Interviewer: The target is a DUF3077 domain-containing protein from the Pseudomonas putida group.

Target sequence: MPQNAPVDRPTSDPISALFTAQRAKALFTVIPGISPKKATEAASTLLECARYLDYSGTLLADSDRLGAAHHLNAMVKQLLDEIERSKKTS

Starting binder: MELEELKLLLEVAGDAFENYERAIKIAKENGEGLDRLITLYAKLISRYYEIFKELIEELEEEELSEEEKEIYKEMKKFLKKAKEKMPEVFKPVN

A model of the two together, with the target as the first chain:
């Protein structure tokens, strides 16, 4: 019985879905060996999409779009991690 | 705006700032290929800066719960960090 909230909580289901997506960022990884150039191009493309989703999601109060933007930002983080890791092993 | 939405905005803004700093660090080591990504993150962080500034300007502290006060405190920290770490983006205009 997970009742651990003595105060009122927001009941917005879209926000709950977004927190789940944020925790799921550990589910994505980059295939090893991707070239830094390809990783950088992918990261830039994903971030451009994320910026649009952030902009429109904020404007429309659409937490599904905000959650998608957060997923894309997590993928960009994975690409940056792989770029940094491949530099160390090259 | 709902409390959970405010929390999400703050977390997303913080993650964007971390990636911005990571991209700059990598660019210093590689030299090329990341300018577009850095520019995109600077624009994104600038947008969060404006959003947080407007939210804080509309703030009436006596109407906030303690949890809301903590979120706005973290938003103010974000604004300060952005001005300190991104001086070329947030420089005063001549």
């Amino acid at each position: 019985m997970p009742q651990n909230a003595p105060v009122d909580r927001p009941t917005s289901d879209p926000i709950s879905a977004l927190f789940t997506a944020q925790r799921a960022k550990a589910l994505f990884t980059v295939i090893p060996g991707i070239s830094p150039k390809k990783a950088t191009e992918a990261a830039s493309t994903l971030l451009e999409c994320a910026r649009y989703l952030d902009y429109s999601g904020t404007l429309l109060a659409d937490s599904d779009r905000l959650g998608a933007a957060h997923h894309l930002n997590a993928m960009v983080k994975q690409l940056l991690d792989e770029i940094e890791r491949s530099k160390k092993t090259s | 705006m709902e409390l959970e939405e405010l929390k999400l905005l703050l977390e997303v803004a913080g993650d964007a700032f971390e990636n911005y700093e990571r991209a700059i660090k990598i660019a210093k080591e590689n030299g090329e290929g990341l300018d577009r990504l850095i520019t995109l993150y600077a624009k994104l962080i600038s947008r969060y800066y404006e959003i947080f500034k407007e939210l804080i300007e509309e703030l009436e502290e006596e109407e906030l719960s303690e949890e809301e006060k903590e979120i706005y405190k973290e938003m103010k920290k974000f604004l300060k960090k952005a001005k300190e770490k991104m001086p070329e983006v947030f420089k005063p205009v001549n």

Designer: All structures and binding outcomes here are computed predictions, not laboratory measurements.

Interviewer: Is E11H with R47E an upgrade over the starting binder?

Designer: No, it's a predicted sideways move. In the binder's first helix, H11 reaches target F19, where E11 has no steady partner. In the second, position 47 trades packing against target Y55 for a salt bridge to R51. The starting design remains the incumbent.

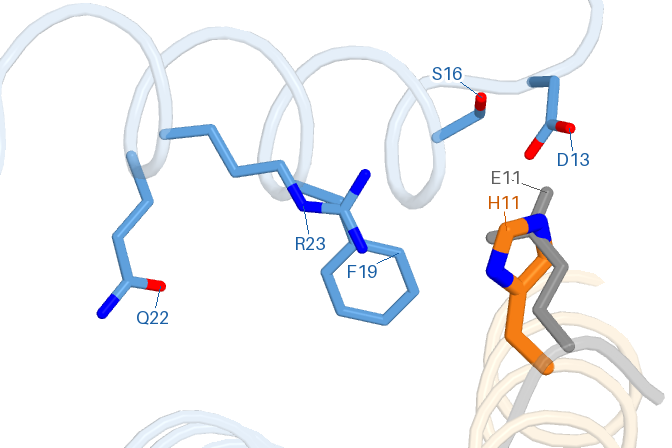
E11H near target F19 and Q22, with the old side chain gray, the new one orange and target residues blue. These views use one predicted model apiece and draw its polar contacts as dashes; some don't hold up in repeat predictions, and the text doesn't count them.

Interviewer: Does E4V, in the first helix, disrupt association with the target?

Designer: No, modelled association is essentially unaffected. Neither side chain touches the target consistently, though binder L9 picks up target L66.

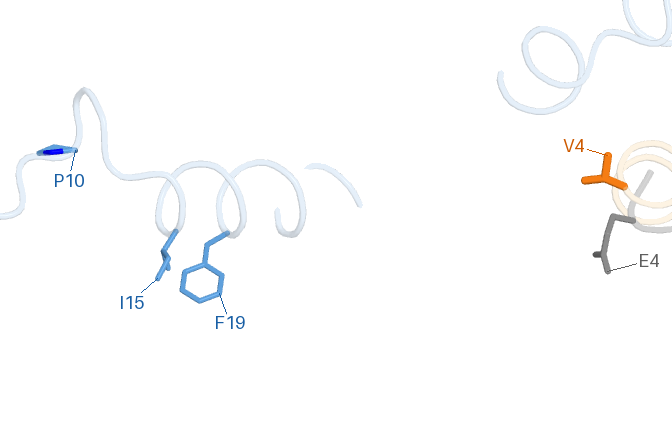
E4V with target P10, I15 and F19.

Interviewer: Your verdict on E2D: a help, a hindrance, or neither?

Designer: Neither, by the prediction. This loop position has no lasting target contact with either acid, so shortening it probably matters little.

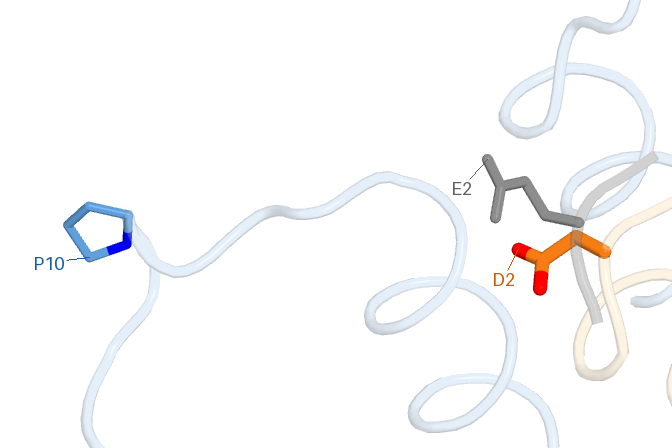
E2D with target P10.

Interviewer: Do K43D and L44W, in the second helix, make it bind better?

Designer: Yes, predicted binding goes up sharply, making this the incumbent. Both old residues rest against target R51. D43 now forms a salt bridge with it, replacing a like charge. W44 spreads across target L47, A50, R51, D54 and N73, hydrogen bonding to D54, while binder D15 gains a hydrogen bond to target H70. Charge pairing and the broad ring may both contribute.

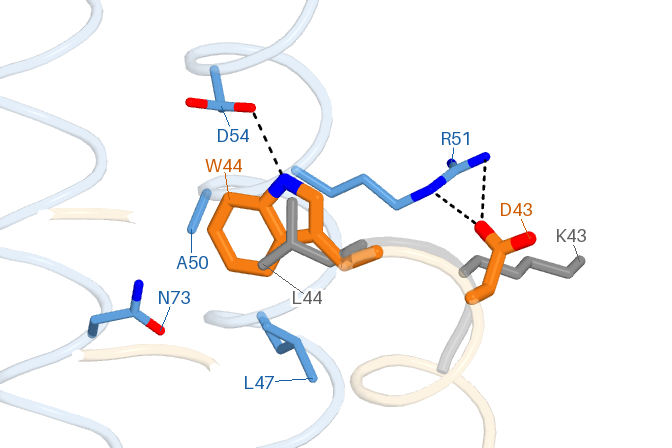
K43D and L44W with target L47, R51, D54 and N73.

Interviewer: Characterise the effect of N30E with L40F.

Designer: Unfavourable: computed binding suffers greatly. Binder loop position 30 touches target K87 either way, while second-helix position 40 keeps target L47 but loses E48. That small change hardly explains so large a drop, and neither substitution is kept.

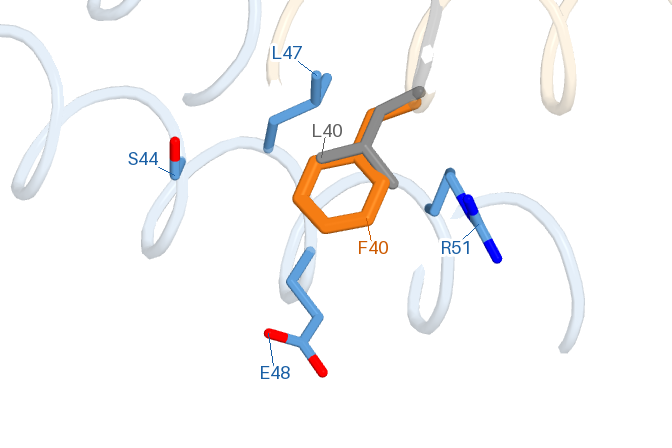
L40F with target L47, E48 and R51.

Interviewer: Is E5D an upgrade over the incumbent?

Designer: No, it's expected to be a sideways move. E5, early in the first helix, lies against target A61, S63 and L66. The shorter aspartate only grazes them, suggesting those contacts contribute little.

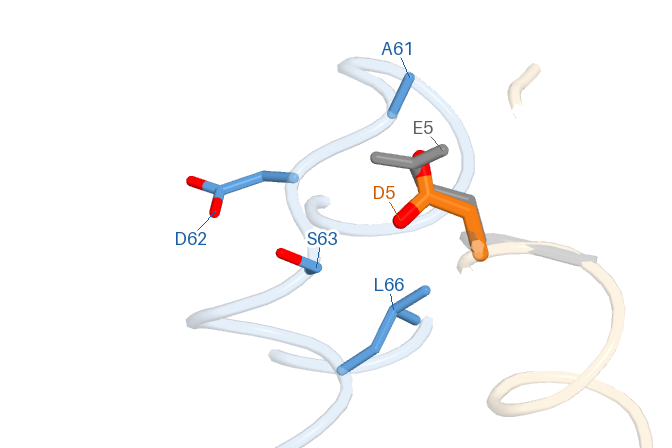
E5D with target A61, S63 and L66.

Interviewer: Does R47F disrupt association?

Designer: No, predicted association is about the same. Phenylalanine leans on target Y55 as arginine does, apparently doing the same job in this design. The incumbent keeps R47.

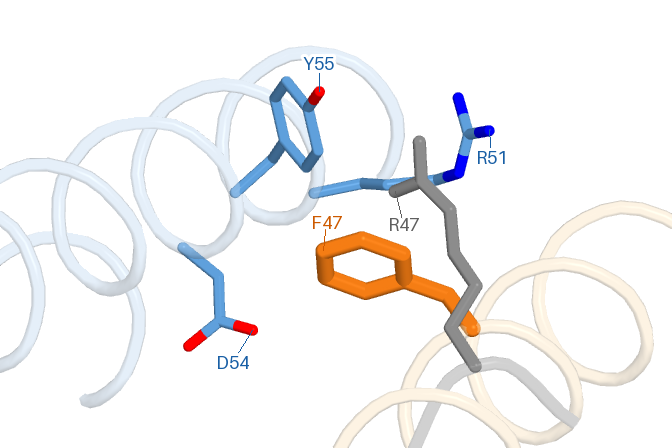
R47F with target R51, D54 and Y55.

Interviewer: Is D15T with A23Y, both in the first helix, a help, a hindrance, or neither?

Designer: A major predicted hindrance. Beforehand, binder D15 hydrogen bonds to target H70 and binder A23 brushes target L80. Afterwards the binder cannot be placed reliably, so contacts offer no explanation. Threonine's branching or tyrosine's bulk could be responsible.

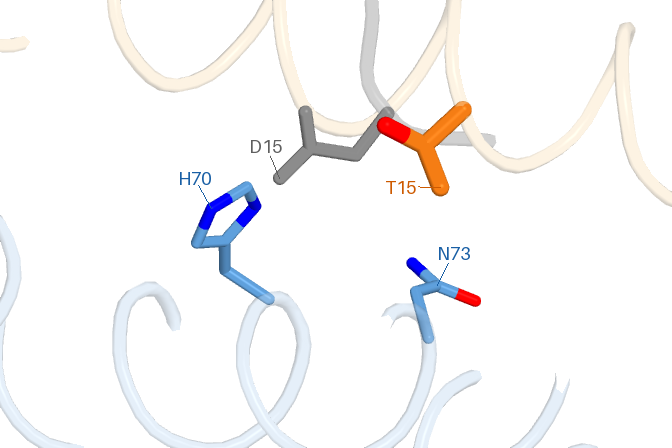
D15T with target H70 and N73.

Interviewer: Does D15S make it bind better?

Designer: Yes, modelled binding goes up, and S15 joins the incumbent. Aspartate's hydrogen bond to target H70 gives way to serine's with target N73. A small, uncharged hydroxyl probably suits this polar patch better.

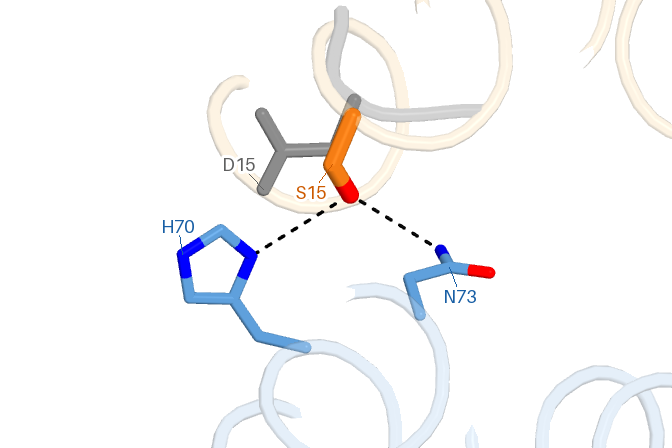
D15S with target H70 and N73.

Interviewer: Characterise the effect of S15H with I26N.

Designer: Strongly unfavourable: predicted binding suffers, and no dependable bound arrangement emerges. The pair removes the serine bonded to target N73 and the first-helix isoleucine covering target L80 and E84. Crowding or lost hydrophobic cover is plausible, but this trial cannot separate them.

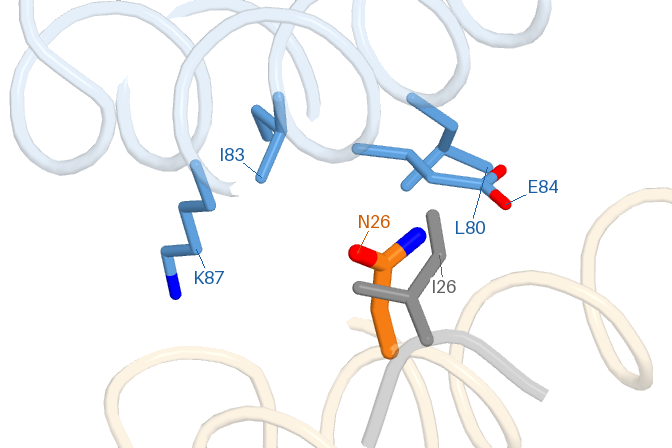
I26N with target L80, I83, E84 and K87.

Interviewer: Is E18N with W44L an upgrade?

Designer: No, it's a computed downgrade. First-helix position 18 loses a faint touch on target K77. Leucine at 44 retains only target R51 from tryptophan's wide footprint, and binder S15 loses its bond to target N73. I suspect the missing ring, though both substitutions may matter.

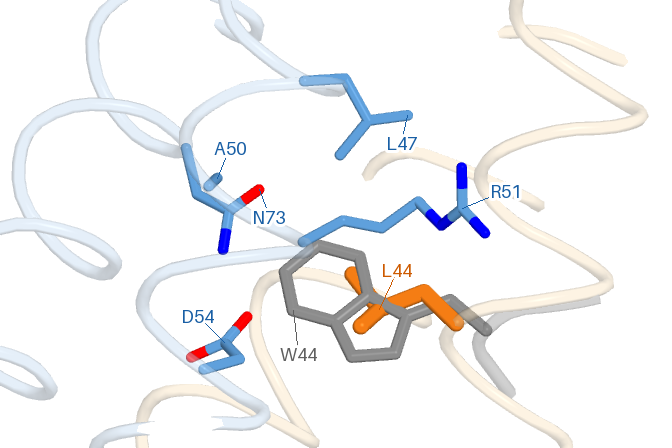
W44L with target L47, A50, R51, D54 and N73.

Interviewer: Do L37M and L40Y, in the second helix, disrupt association?

Designer: No, predicted association is promoted, and both are carried forward. Flexible M37 keeps target A43 and L47 and also reaches L80. Y40 keeps target L47 and exchanges E48 for R51, whose flat charged group can suit an aromatic ring. Binder E11 gains packing and a backbone hydrogen bond with target H70, and binder S15 settles against target N73, although binder E5 leaves target L66. The credit belongs to the pair.

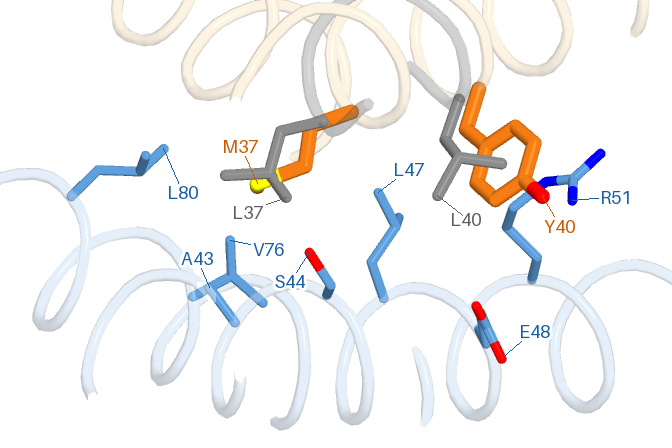
L37M and L40Y with target A43, L47, R51 and L80.

Interviewer: Your verdict on K25R, in the first helix?

Designer: Neither help nor hindrance, as modelled. Both residues form a salt bridge with target E84, so either positive charge seems adequate. Binder R22 gives up its own bridge to E84 and meets target K77. K25 stays.

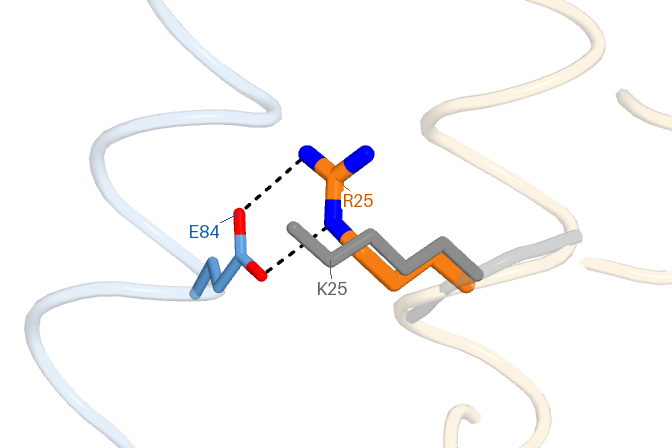
K25R with target E84.

Interviewer: Do V12I and R47F make it bind better?

Designer: No, it's predicted to bind far worse. First-helix I12 adds target L66 to valine's contact with H70, but binder E11 loses target H70 and binder L8 loses target S63. In this incumbent, R47 has a salt bridge to target D54 and a hydrogen bond to T58. Phenylalanine touches target R51, Y55 and T58 but makes neither bond, so a previously tolerated substitution may now be costly.

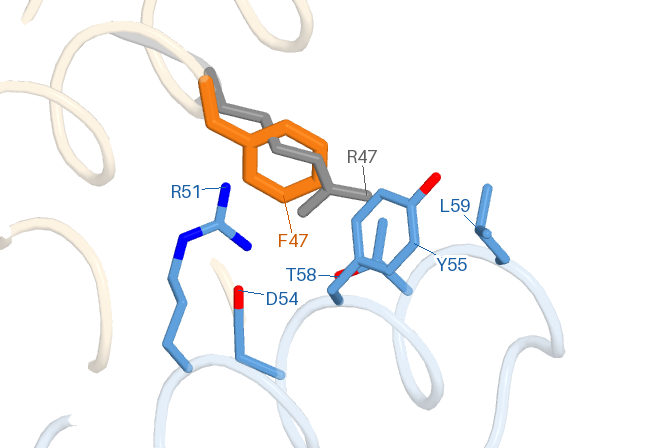
R47F with target R51, D54, Y55 and T58.

Interviewer: Characterise the effect of V12A.

Designer: Unfavourable: expected binding suffers heavily. Valine sits against target H70, whereas with alanine the binder has no trustworthy placement. As this is a lone substitution, valine's extra hydrophobic bulk appears important for seating the first helix.

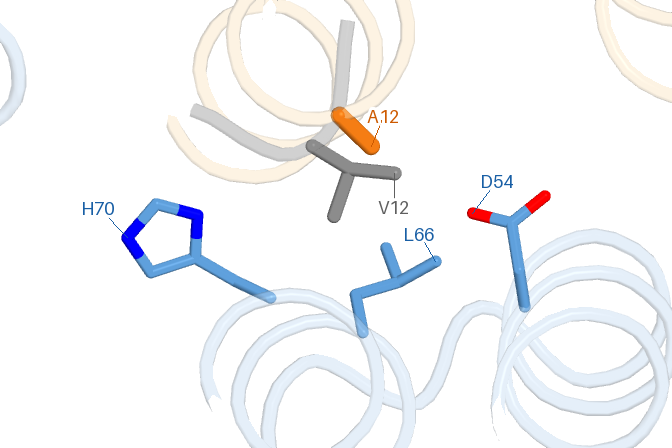
V12A with target D54, L66 and H70.

Interviewer: Is E11K with R47F an upgrade?

Designer: No, it's a steep predicted downgrade. K11 still touches target H70 but lacks the backbone hydrogen bond. F47 meets target Y55 and T58 without arginine's polar bonds. Binder S15 also loses a hydrogen bond to target H70, and binder Y48 and I51 part from target T58. Suspicion again falls on removing R47, but E11K could contribute.

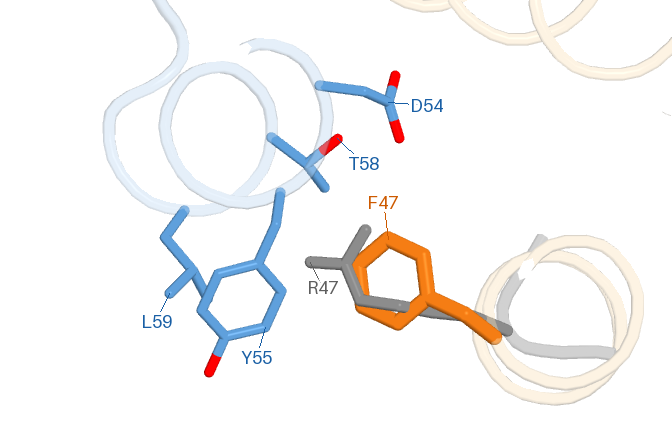
R47F with target D54, Y55, T58 and L59.

Interviewer: Do W44F and Y48H disrupt association?

Designer: No, computed association is roughly unchanged. F44 keeps packing against target A50, R51 and D54, but loses L47, A69, N73 and the hydrogen bond to D54. One helical turn along, H48 preserves tyrosine's bond to target D54 but loses T58. The contacts don't explain this tolerance, though a smaller ring at 44 may suffice. The incumbent stands.

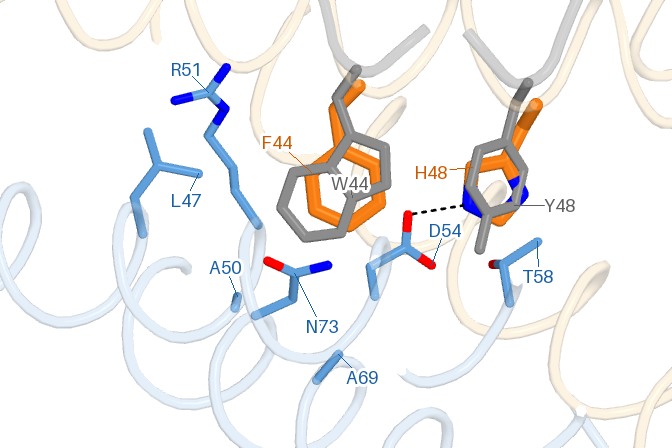
W44F and Y48H with target A50, R51, D54 and T58.

Interviewer: Which design is best overall?

Designer: The one carrying D15S, L37M, L40Y, K43D and L44W. It is predicted to bind far better than the start, with a confidently modelled interface.

Final binder: MELEELKLLLEVAGSAFENYERAIKIAKENGEGLDRMITYYADWISRYYEIFKELIEELEEEELSEEEKEIYKEMKKFLKKAKEKMPEVFKPVN

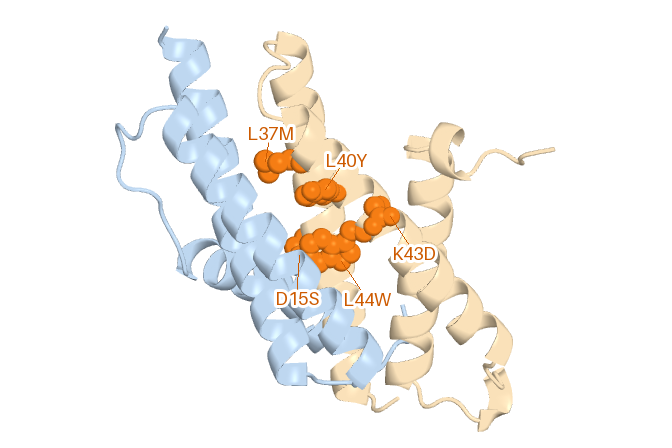
The final complex, with the target pale blue, the binder pale orange and side chains that differ from the start as orange spheres.

Interviewer: What does this target want from a binder?

Designer: On the binder's second helix, the predictions favor an aromatic ring at 44 against target A50, R51 and D54, together with an acid at 43 facing R51. They favor methionine at 37 paired with tyrosine at 40 around target L47. Arginine at 47 looks worth keeping once it bonds to target D54 and T58.

On the first helix, they favor valine at 12 against target H70 and a small hydroxyl at 15 beside target H70 and N73. A hydrophobic residue at 26 probably helps cover target L80, and lysine or arginine at 25 pairs with target E84. The changes tried at binder positions 2, 4 and 5 make little difference.

The predictions argue against shrinking binder position 12 to alanine. Less certainly, since these come in pairs, they also discourage threonine or histidine at 15, asparagine at 26, phenylalanine at 40 and leucine at 44.